# Variants of a minibinder against CDAN1-interacting nuclease 1

The target is CDAN1-interacting nuclease 1: MSAVENEDQLRAKGYDKTPDFILQVPVAVEGHIIHWIESKASFGDECSHHAYLHDQFWSYWNRFGPGLVIYWYGFIQELDCNRERGILLKASFPTDIVTLCHSTV

The starting binder is: SLLRRLYRAVARRDARGILRIAEAEIRARPRTVVIGEESERALERVIEDIGDDPESLERQAHLARAFALAVASGKGTPRQRRLLRRYLERLQ

Folding the sequences together gives this model.
Amino acid sequence: MSAVENEDQLRAKGYDKTPDFILQVPVAVEGHIIHWIESKASFGDECSHHAYLHDQFWSYWNRFGPGLVIYWYGFIQELDCNRERGILLKASFPTDIVTLCHSTV
Amino acid sequence: SLLRRLYRAVARRDARGILRIAEAEIRARPRTVVIGEESERALERVIEDIGDDPESLERQAHLARAFALAVASGKGTPRQRRLLRRYLERLQ
């Protein structure tokens, strides 16, 4: 069989997933630079968050850089332990976004 | 699981059961629960119209988990404590 992997095979495995928002210009939230935002209409507990990290968030991190995850129904605060590694958790859309200004023109 | 036990308590309208389940969970595994304004608005809507269909019960179980754990952990805001109390009163 040809060794050609195609997009359909990768899509079937979920490799084509993307964050809800991919930011053209990174922003700062609570002093952390983020490049994408993902939202979940769920509660972030240990089991589900671990599964999302493995299946989605670290993939997004590798592809797009550090990011923000919103759990609309709340989350266990102790799971917000990867901020320095580039995953920030919040329970609502951030209100303190600092837009980064391009300095190279 | 915790969510299934809470679903049953909600379906039975067992307000004290909801509190006991959350308190036991925090005692066994201390942790802090963060709740945002969207969850507060969602619980306010539930308080206005308690439903007993499966979708409504599931939503209530998710919200009861978040609010009851937050209050049991000692981190619930005064508003969140009031919302939980109002919800539990509607169940009784």

All structures and binding effects here are computed, and none has been tested by experiment.

1. Problem: The binder's loop residues Thr32 and Val34 pair backbones with target Gln77 and Phe75, respectively, and Thr32 also hydrogen-bonds to target Glu78. What happens with glutamine in place of Thr32 and tyrosine in place of Val34? Solution: The predicted effect is strongly negative. The backbone bonds survive, but packing against target Gln77 and one bond to Glu78 disappear, suggesting that larger side chains fit poorly.

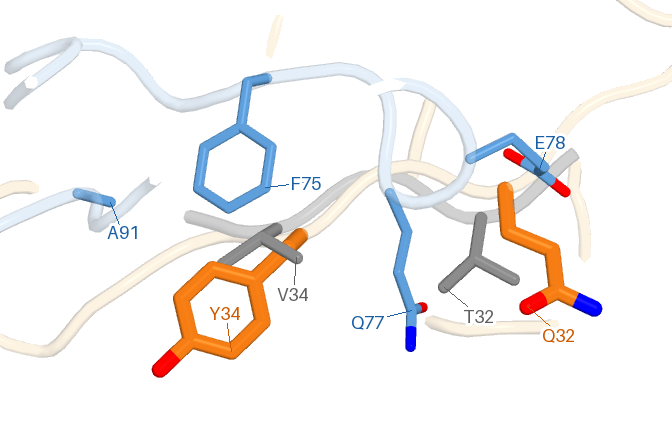
Glutamine and tyrosine (orange) in place of Thr32 and Val34 (gray), with target Phe75, Gln77, Glu78 and Ala91 (blue). Each close-up shows one of several predicted models, with close polar atoms joined by dashes; the text follows the consensus of the predictions, so the two can differ.

2. Problem: Loop residue Arg29 forms a salt bridge with target Glu46. What about asparagine in place of Arg29 and serine in place of Thr32, beside target Gln77 and Glu78? Solution: Predicted binding is about unchanged, and the baseline stays. The bridge and one hydrogen bond to target Glu78 go, so both seem dispensable.

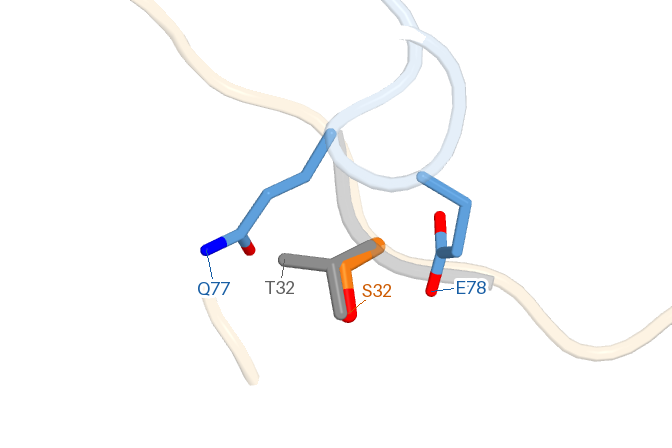
Serine in place of Thr32, with target Gln77 and Glu78.

3. Problem: Loop residue Arg31 bridges to target Glu46 and touches Ile76, while Ala66 in helix 4 meets target Phe43. How do tyrosine in place of Arg31 and leucine in place of Ala66 fare? Solution: The pair is predicted to boost binding and becomes the baseline. The bridge goes, but both positions keep their packing partners. Binder Gly36 and Glu37 gain backbone bonds to target Tyr73 and Trp72, which may outweigh the losses.

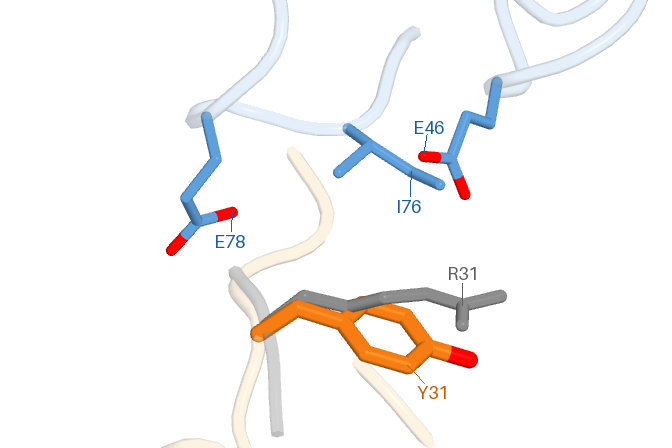
Tyrosine in place of Arg31, with target Glu46, Ile76 and Glu78.

4. Problem: Tyr31 rests on target Ile76, and Arg65 in helix 4 grazes target Phe43. What follows from tryptophan in place of Tyr31 and tyrosine in place of Arg65? Solution: This variant is expected to be a much weaker binder. Trp31 adds contact with target Glu46 and Tyr65 stays peripheral, so the contacts do not explain the drop.

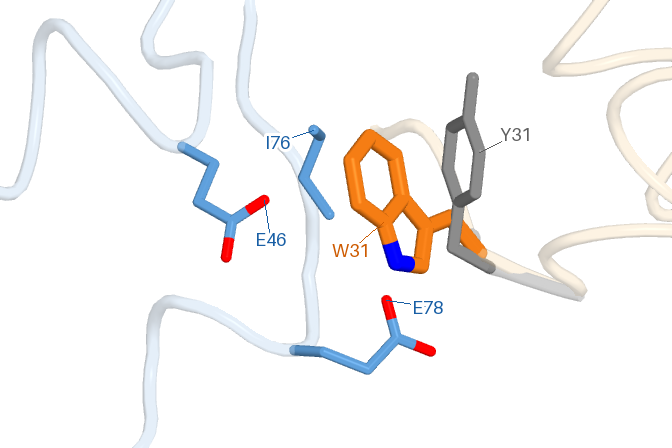
Tryptophan in place of Tyr31, with target Glu46, Ile76 and Glu78.

5. Problem: Thr32 holds target Gln77 and Glu78, while loop residue Ile35 brushes target Tyr73, Gly74 and Ala91. What of lysine in place of Thr32 and threonine in place of Ile35? Solution: They are predicted to diminish binding sharply. Lys32 loses one bond to target Glu78, and binder Gly36 and Ser39 lose theirs to target Tyr73. Since variant 2 tolerates the first loss, a shifted loop seems the likelier cause.

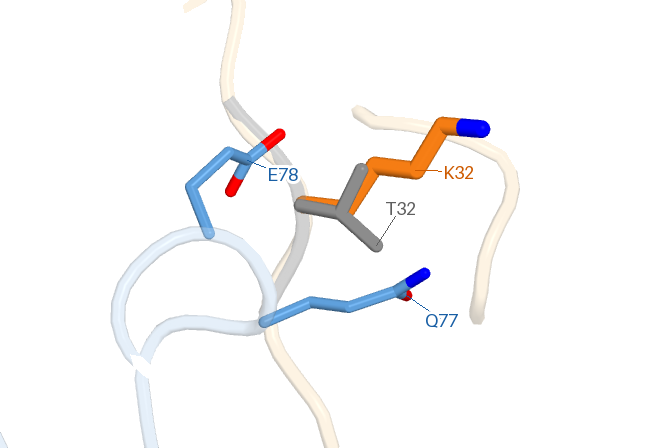
Lysine in place of Thr32, with target Gln77 and Glu78.

6. Problem: Loop residue Gly36 pairs backbones with target Tyr73, while Ala42 in helix 3 has no steady partner. What do serine in place of Gly36 and phenylalanine in place of Ala42 do? Solution: The predicted effect is strongly negative. Ser36 bonds to target Ala91 instead, and binder Glu37 and Glu38 lose backbone bonds to target Trp72. The loop may need glycine's flexibility.

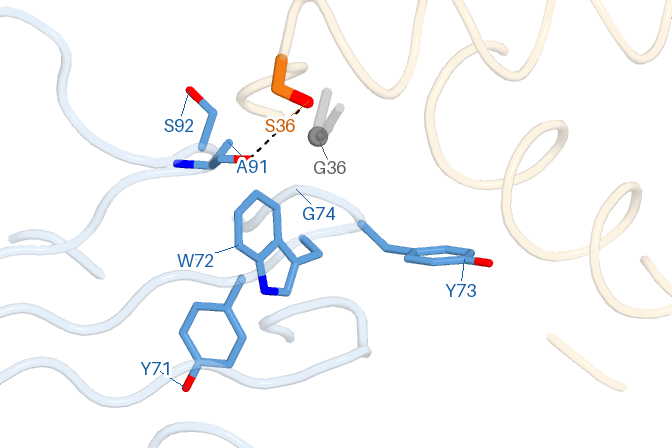
Serine in place of Gly36, with target Trp72, Tyr73 and Ala91.

7. Problem: Ser39 in helix 3 hydrogen-bonds to target Tyr73, and Leu66 lies against target Phe43. What about alanine in place of Ser39 and lysine in place of Leu66? Solution: The predicted effect is neutral, and neither is kept. Both positions retain their packing partners, suggesting that the serine hydroxyl is unnecessary and that lysine's hydrocarbon stem can stand in for leucine.

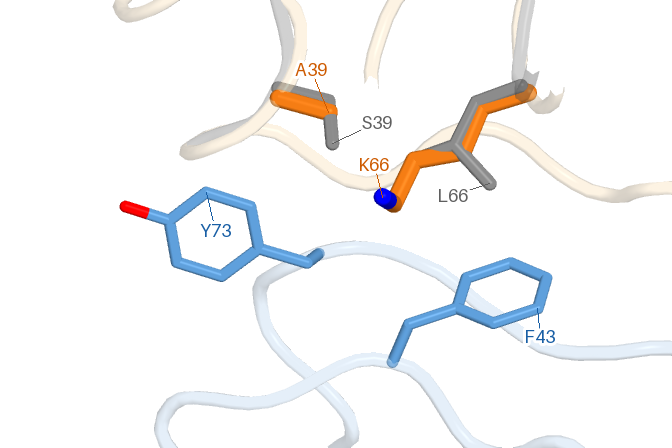
Alanine in place of Ser39 and lysine in place of Leu66, with target Phe43 and Tyr73.

8. Problem: Val34 sits against target Phe75 and Gln77, and Gly36 bonds to target Tyr73. How do serine in place of Val34 and phenylalanine in place of Gly36 fare? Solution: A far weaker binder is expected. The complex cannot be modeled reliably, so lost packing and crowding are only possible explanations.

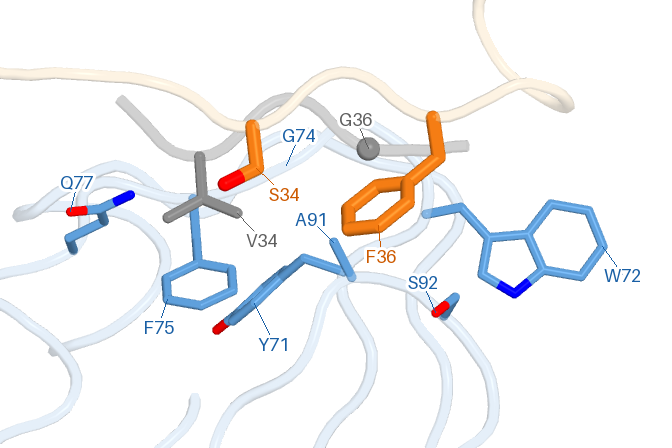
Serine in place of Val34 and phenylalanine in place of Gly36, with target Trp72, Phe75 and Gln77.

9. Problem: Gly36 and Leu66 meet target Tyr73 and Phe43, respectively. What happens with valine in place of Gly36 and tryptophan in place of Leu66? Solution: The pair is predicted to diminish binding greatly. No dependable arrangement emerges, and added bulk at either position could be responsible.

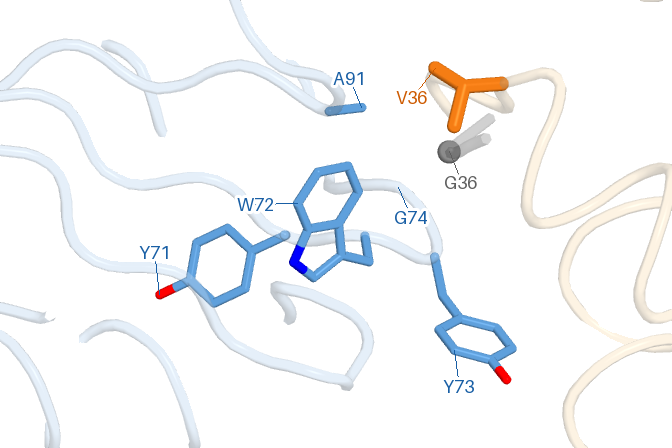
Valine in place of Gly36, with target Trp72, Tyr73 and Gly74.

10. Problem: In helix 3, Glu38 and Ser39 hydrogen-bond to the backbones of target Trp72 and Tyr73. What of tyrosine in place of Glu38 and isoleucine in place of Ser39? Solution: The predicted effect is negative. Ile39 touches both aromatic residues, but Tyr38 makes little contact, and binder Gly36 and Glu37 lose backbone bonds. Larger side chains may hold the backbones apart.

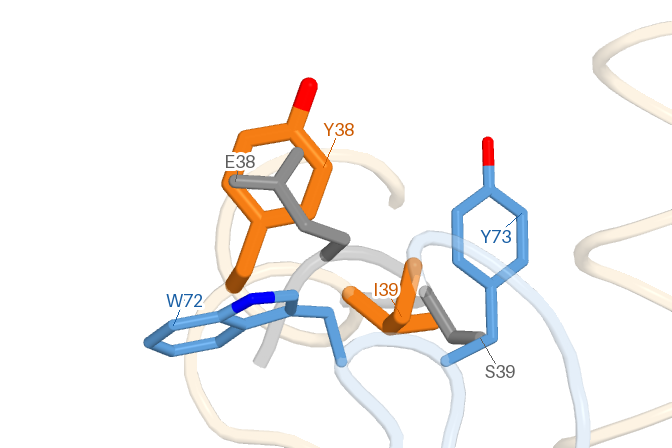
Tyrosine in place of Glu38 and isoleucine in place of Ser39, with target Trp72 and Tyr73.

11. Problem: Tyr31 touches target Ile76, and Ser39 bonds to target Tyr73. What follows from histidine in place of Tyr31 and phenylalanine in place of Ser39? Solution: The variant is expected to bind much more weakly. His31 keeps its contact, Phe39 trades the hydrogen bond for added packing against target Trp72, and binder Arg29 loses its bridge. Bulk at position 39 is again a plausible cause.

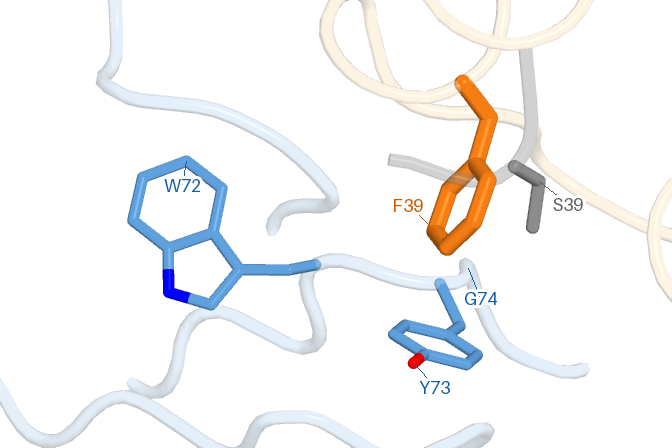
Phenylalanine in place of Ser39, with target Trp72, Tyr73 and Gly74.

12. Problem: Gly36 pairs backbones with target Tyr73, and Glu37 in helix 3 with target Trp72 and Ala91. What about serine in place of Gly36 and tyrosine in place of Glu37? Solution: A large negative effect is predicted. Ser36 bonds to target Trp72 and Ala91, but Tyr37 disengages, and binder Glu38 and Ser39 lose hydrogen bonds. As in variant 6, serine may reshape the loop.

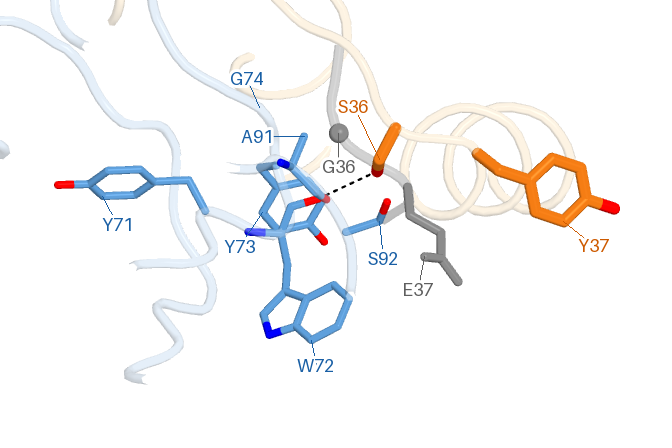
Serine in place of Gly36 and tyrosine in place of Glu37, with target Trp72, Tyr73 and Ala91.

13. Problem: Thr32 bonds to target Gln77 and Glu78, and Glu38 to target Trp72. What do tryptophan in place of Thr32 and isoleucine in place of Glu38 do? Solution: They are predicted to diminish binding severely. There is no trustworthy structure to inspect, though the result fits a preference for small residues at position 32.

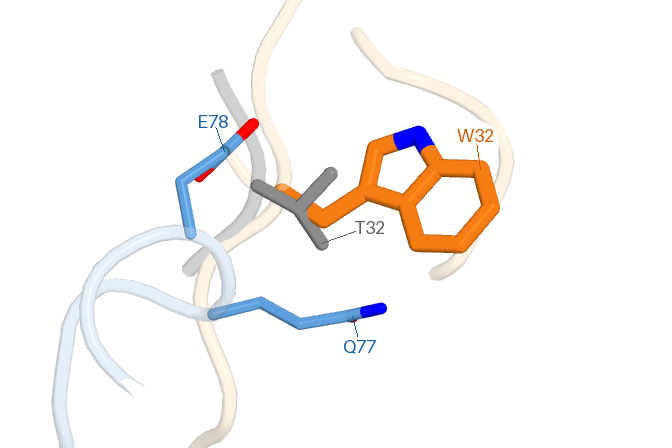
Tryptophan in place of Thr32, with target Gln77 and Glu78.

14. Problem: Arg65 only skims target Phe43, while Leu66 rests against it. How do serine in place of Arg65 and alanine in place of Leu66 fare? Solution: This variant is expected to be a stronger binder and becomes the baseline. Both small residues contact target Phe43, and binder Arg59 and His62 reach target Tyr73 and Ser42. Helix 4 probably settles closer, offsetting hydrogen bonds lost at binder positions 32, 36 and 37.

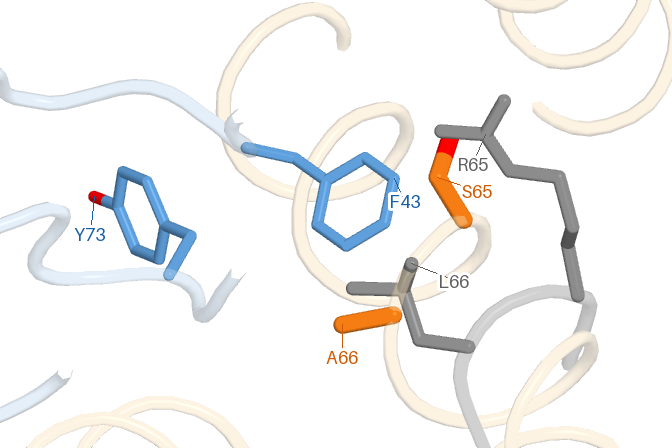
Serine in place of Arg65 and alanine in place of Leu66, with target Phe43 and Tyr73.

15. Problem: Tyr31 touches target Ile76, and Ser39 now bonds to target Trp72 and touches Tyr73. What happens with arginine in place of Tyr31 and alanine in place of Ser39? Solution: The predicted effect is positive, and both replacements enter the baseline. Arg31 regains its bridge to target Glu46, and Ala39 pairs backbones with target Trp72. Charge pairing, a closer fit or both may contribute.

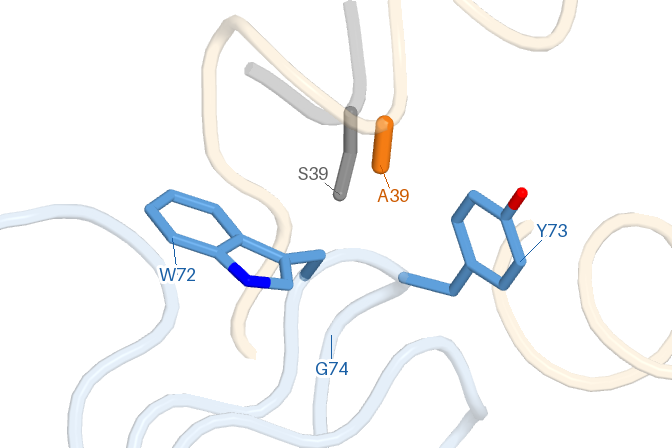
Alanine in place of Ser39, with target Trp72, Tyr73 and Gly74.

16. Problem: In helix 4, Arg59 and His62 touch target Tyr73, and His62 also meets target Ser42 and bonds to the backbone of target Phe43. What of tryptophan in place of Arg59 and leucine in place of His62? Solution: Predicted binding diminishes steeply. Both new residues touch only target Tyr73, and binder Ser65 leaves target Phe43. Leucine's side chain cannot hydrogen-bond, which may unseat the helix.

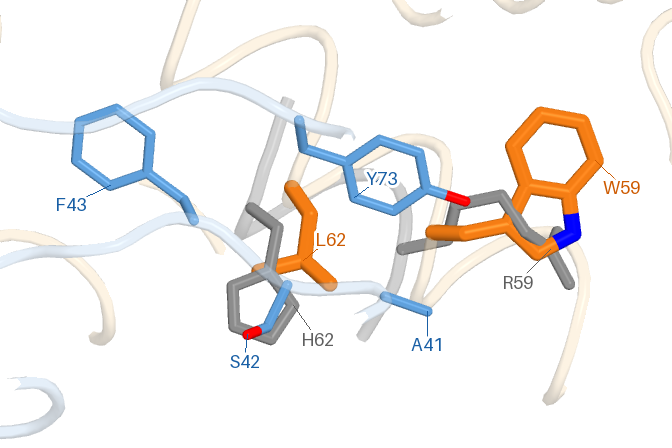
Tryptophan in place of Arg59 and leucine in place of His62, with target Ser42, Phe43 and Tyr73.

17. Problem: Val34 contacts target Phe75 and Gln77, while His62 spans target Ser42, Phe43 and Tyr73. What about aspartate in place of Val34 and proline in place of His62? Solution: A much weaker binder is expected. Asp34 loses target Gln77, and Pro62 scarcely reaches target Phe43. A charge against an aromatic ring and a proline within a helix could each be costly.

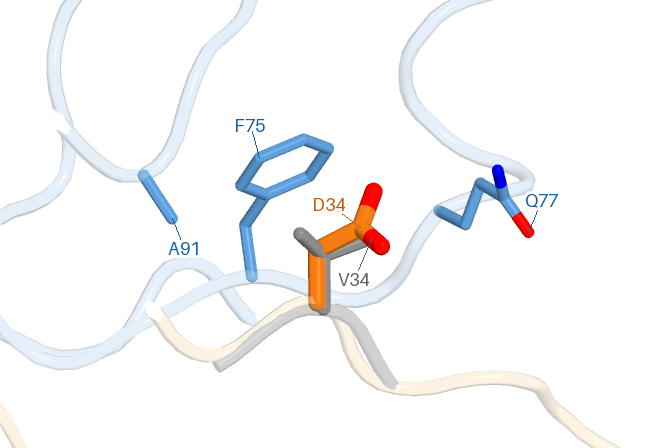
Aspartate in place of Val34, with target Phe75, Gln77 and Ala91.

18. Problem: Arg29 bridges to target Glu46, and Ala42 now touches target Tyr73. What follows from alanine in place of Arg29 and isoleucine in place of Ala42? Solution: Little change is predicted, and the baseline stands. The bridge and the backbone bond of binder Ala39 go, while Ile42 keeps its contact, suggesting some spare room there.

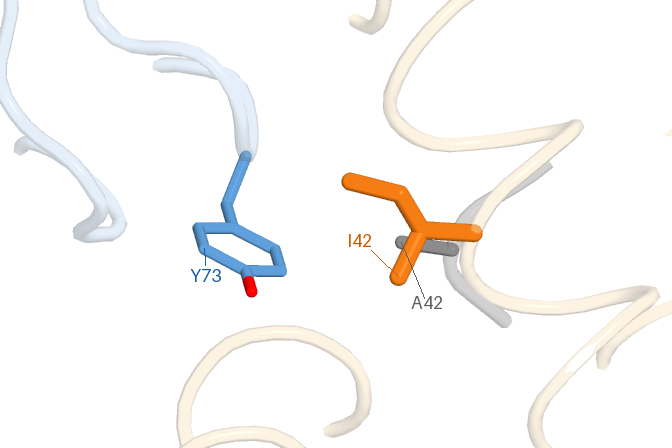
Isoleucine in place of Ala42, with target Tyr73.

19. Problem: Arg29 pairs with target Glu46, and Glu38 leans on target Trp72. How do histidine in place of Arg29 and aspartate in place of Glu38 fare? Solution: The predicted effect is neutral, and neither is kept. The same bridge and backbone bond disappear, but the shorter acid still reaches target Trp72, which apparently suffices.

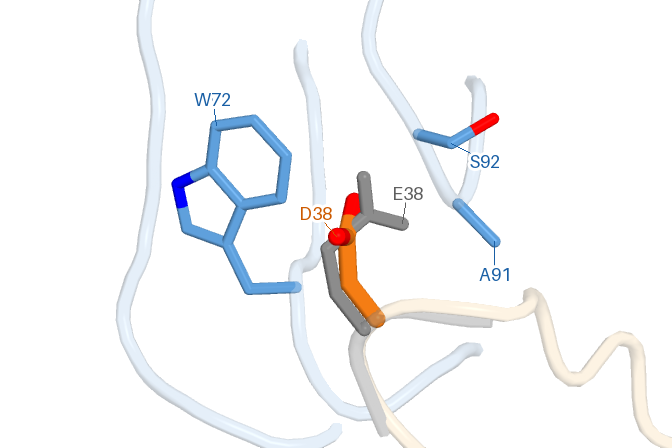
Aspartate in place of Glu38, with target Trp72, Ala91 and Ser92.

The best design overall is variant 15: SLLRRLYRAVARRDARGILRIAEAEIRARPRTVVIGEEAERALERVIEDIGDDPESLERQAHLASAFALAVASGKGTPRQRRLLRRYLERLQ

It differs from the start only by alanine in place of Ser39 and serine in place of Arg65, yet it is expected to be a far stronger binder, with a confidently modeled interface.

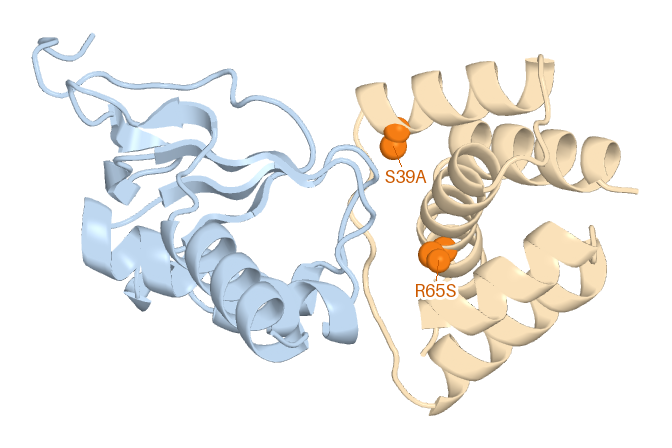
The final complex, with the target pale blue, the binder pale orange and side chains that differ from the start as orange spheres.

The predictions favor a binder loop that pairs backbones with target Phe75 and Gln77, carrying threonine or serine at position 32, valine at 34 and glycine at 36. Binder Arg31 suits target Glu46 and Ile76, whereas the bridge from Arg29 appears optional. Against target Trp72 and Tyr73, they favor a small residue at binder position 39 and accept either acid at 38. Around target Phe43, they favor a hydrogen-bonding histidine at binder position 62 and small residues at 65 and 66.

Because the replacements come in pairs, these individual preferences are inferences. With that caution, the predictions argue against bulk at binder positions 32 and 39, large or polar residues at 34, a side chain at 36, and leucine or proline at 62.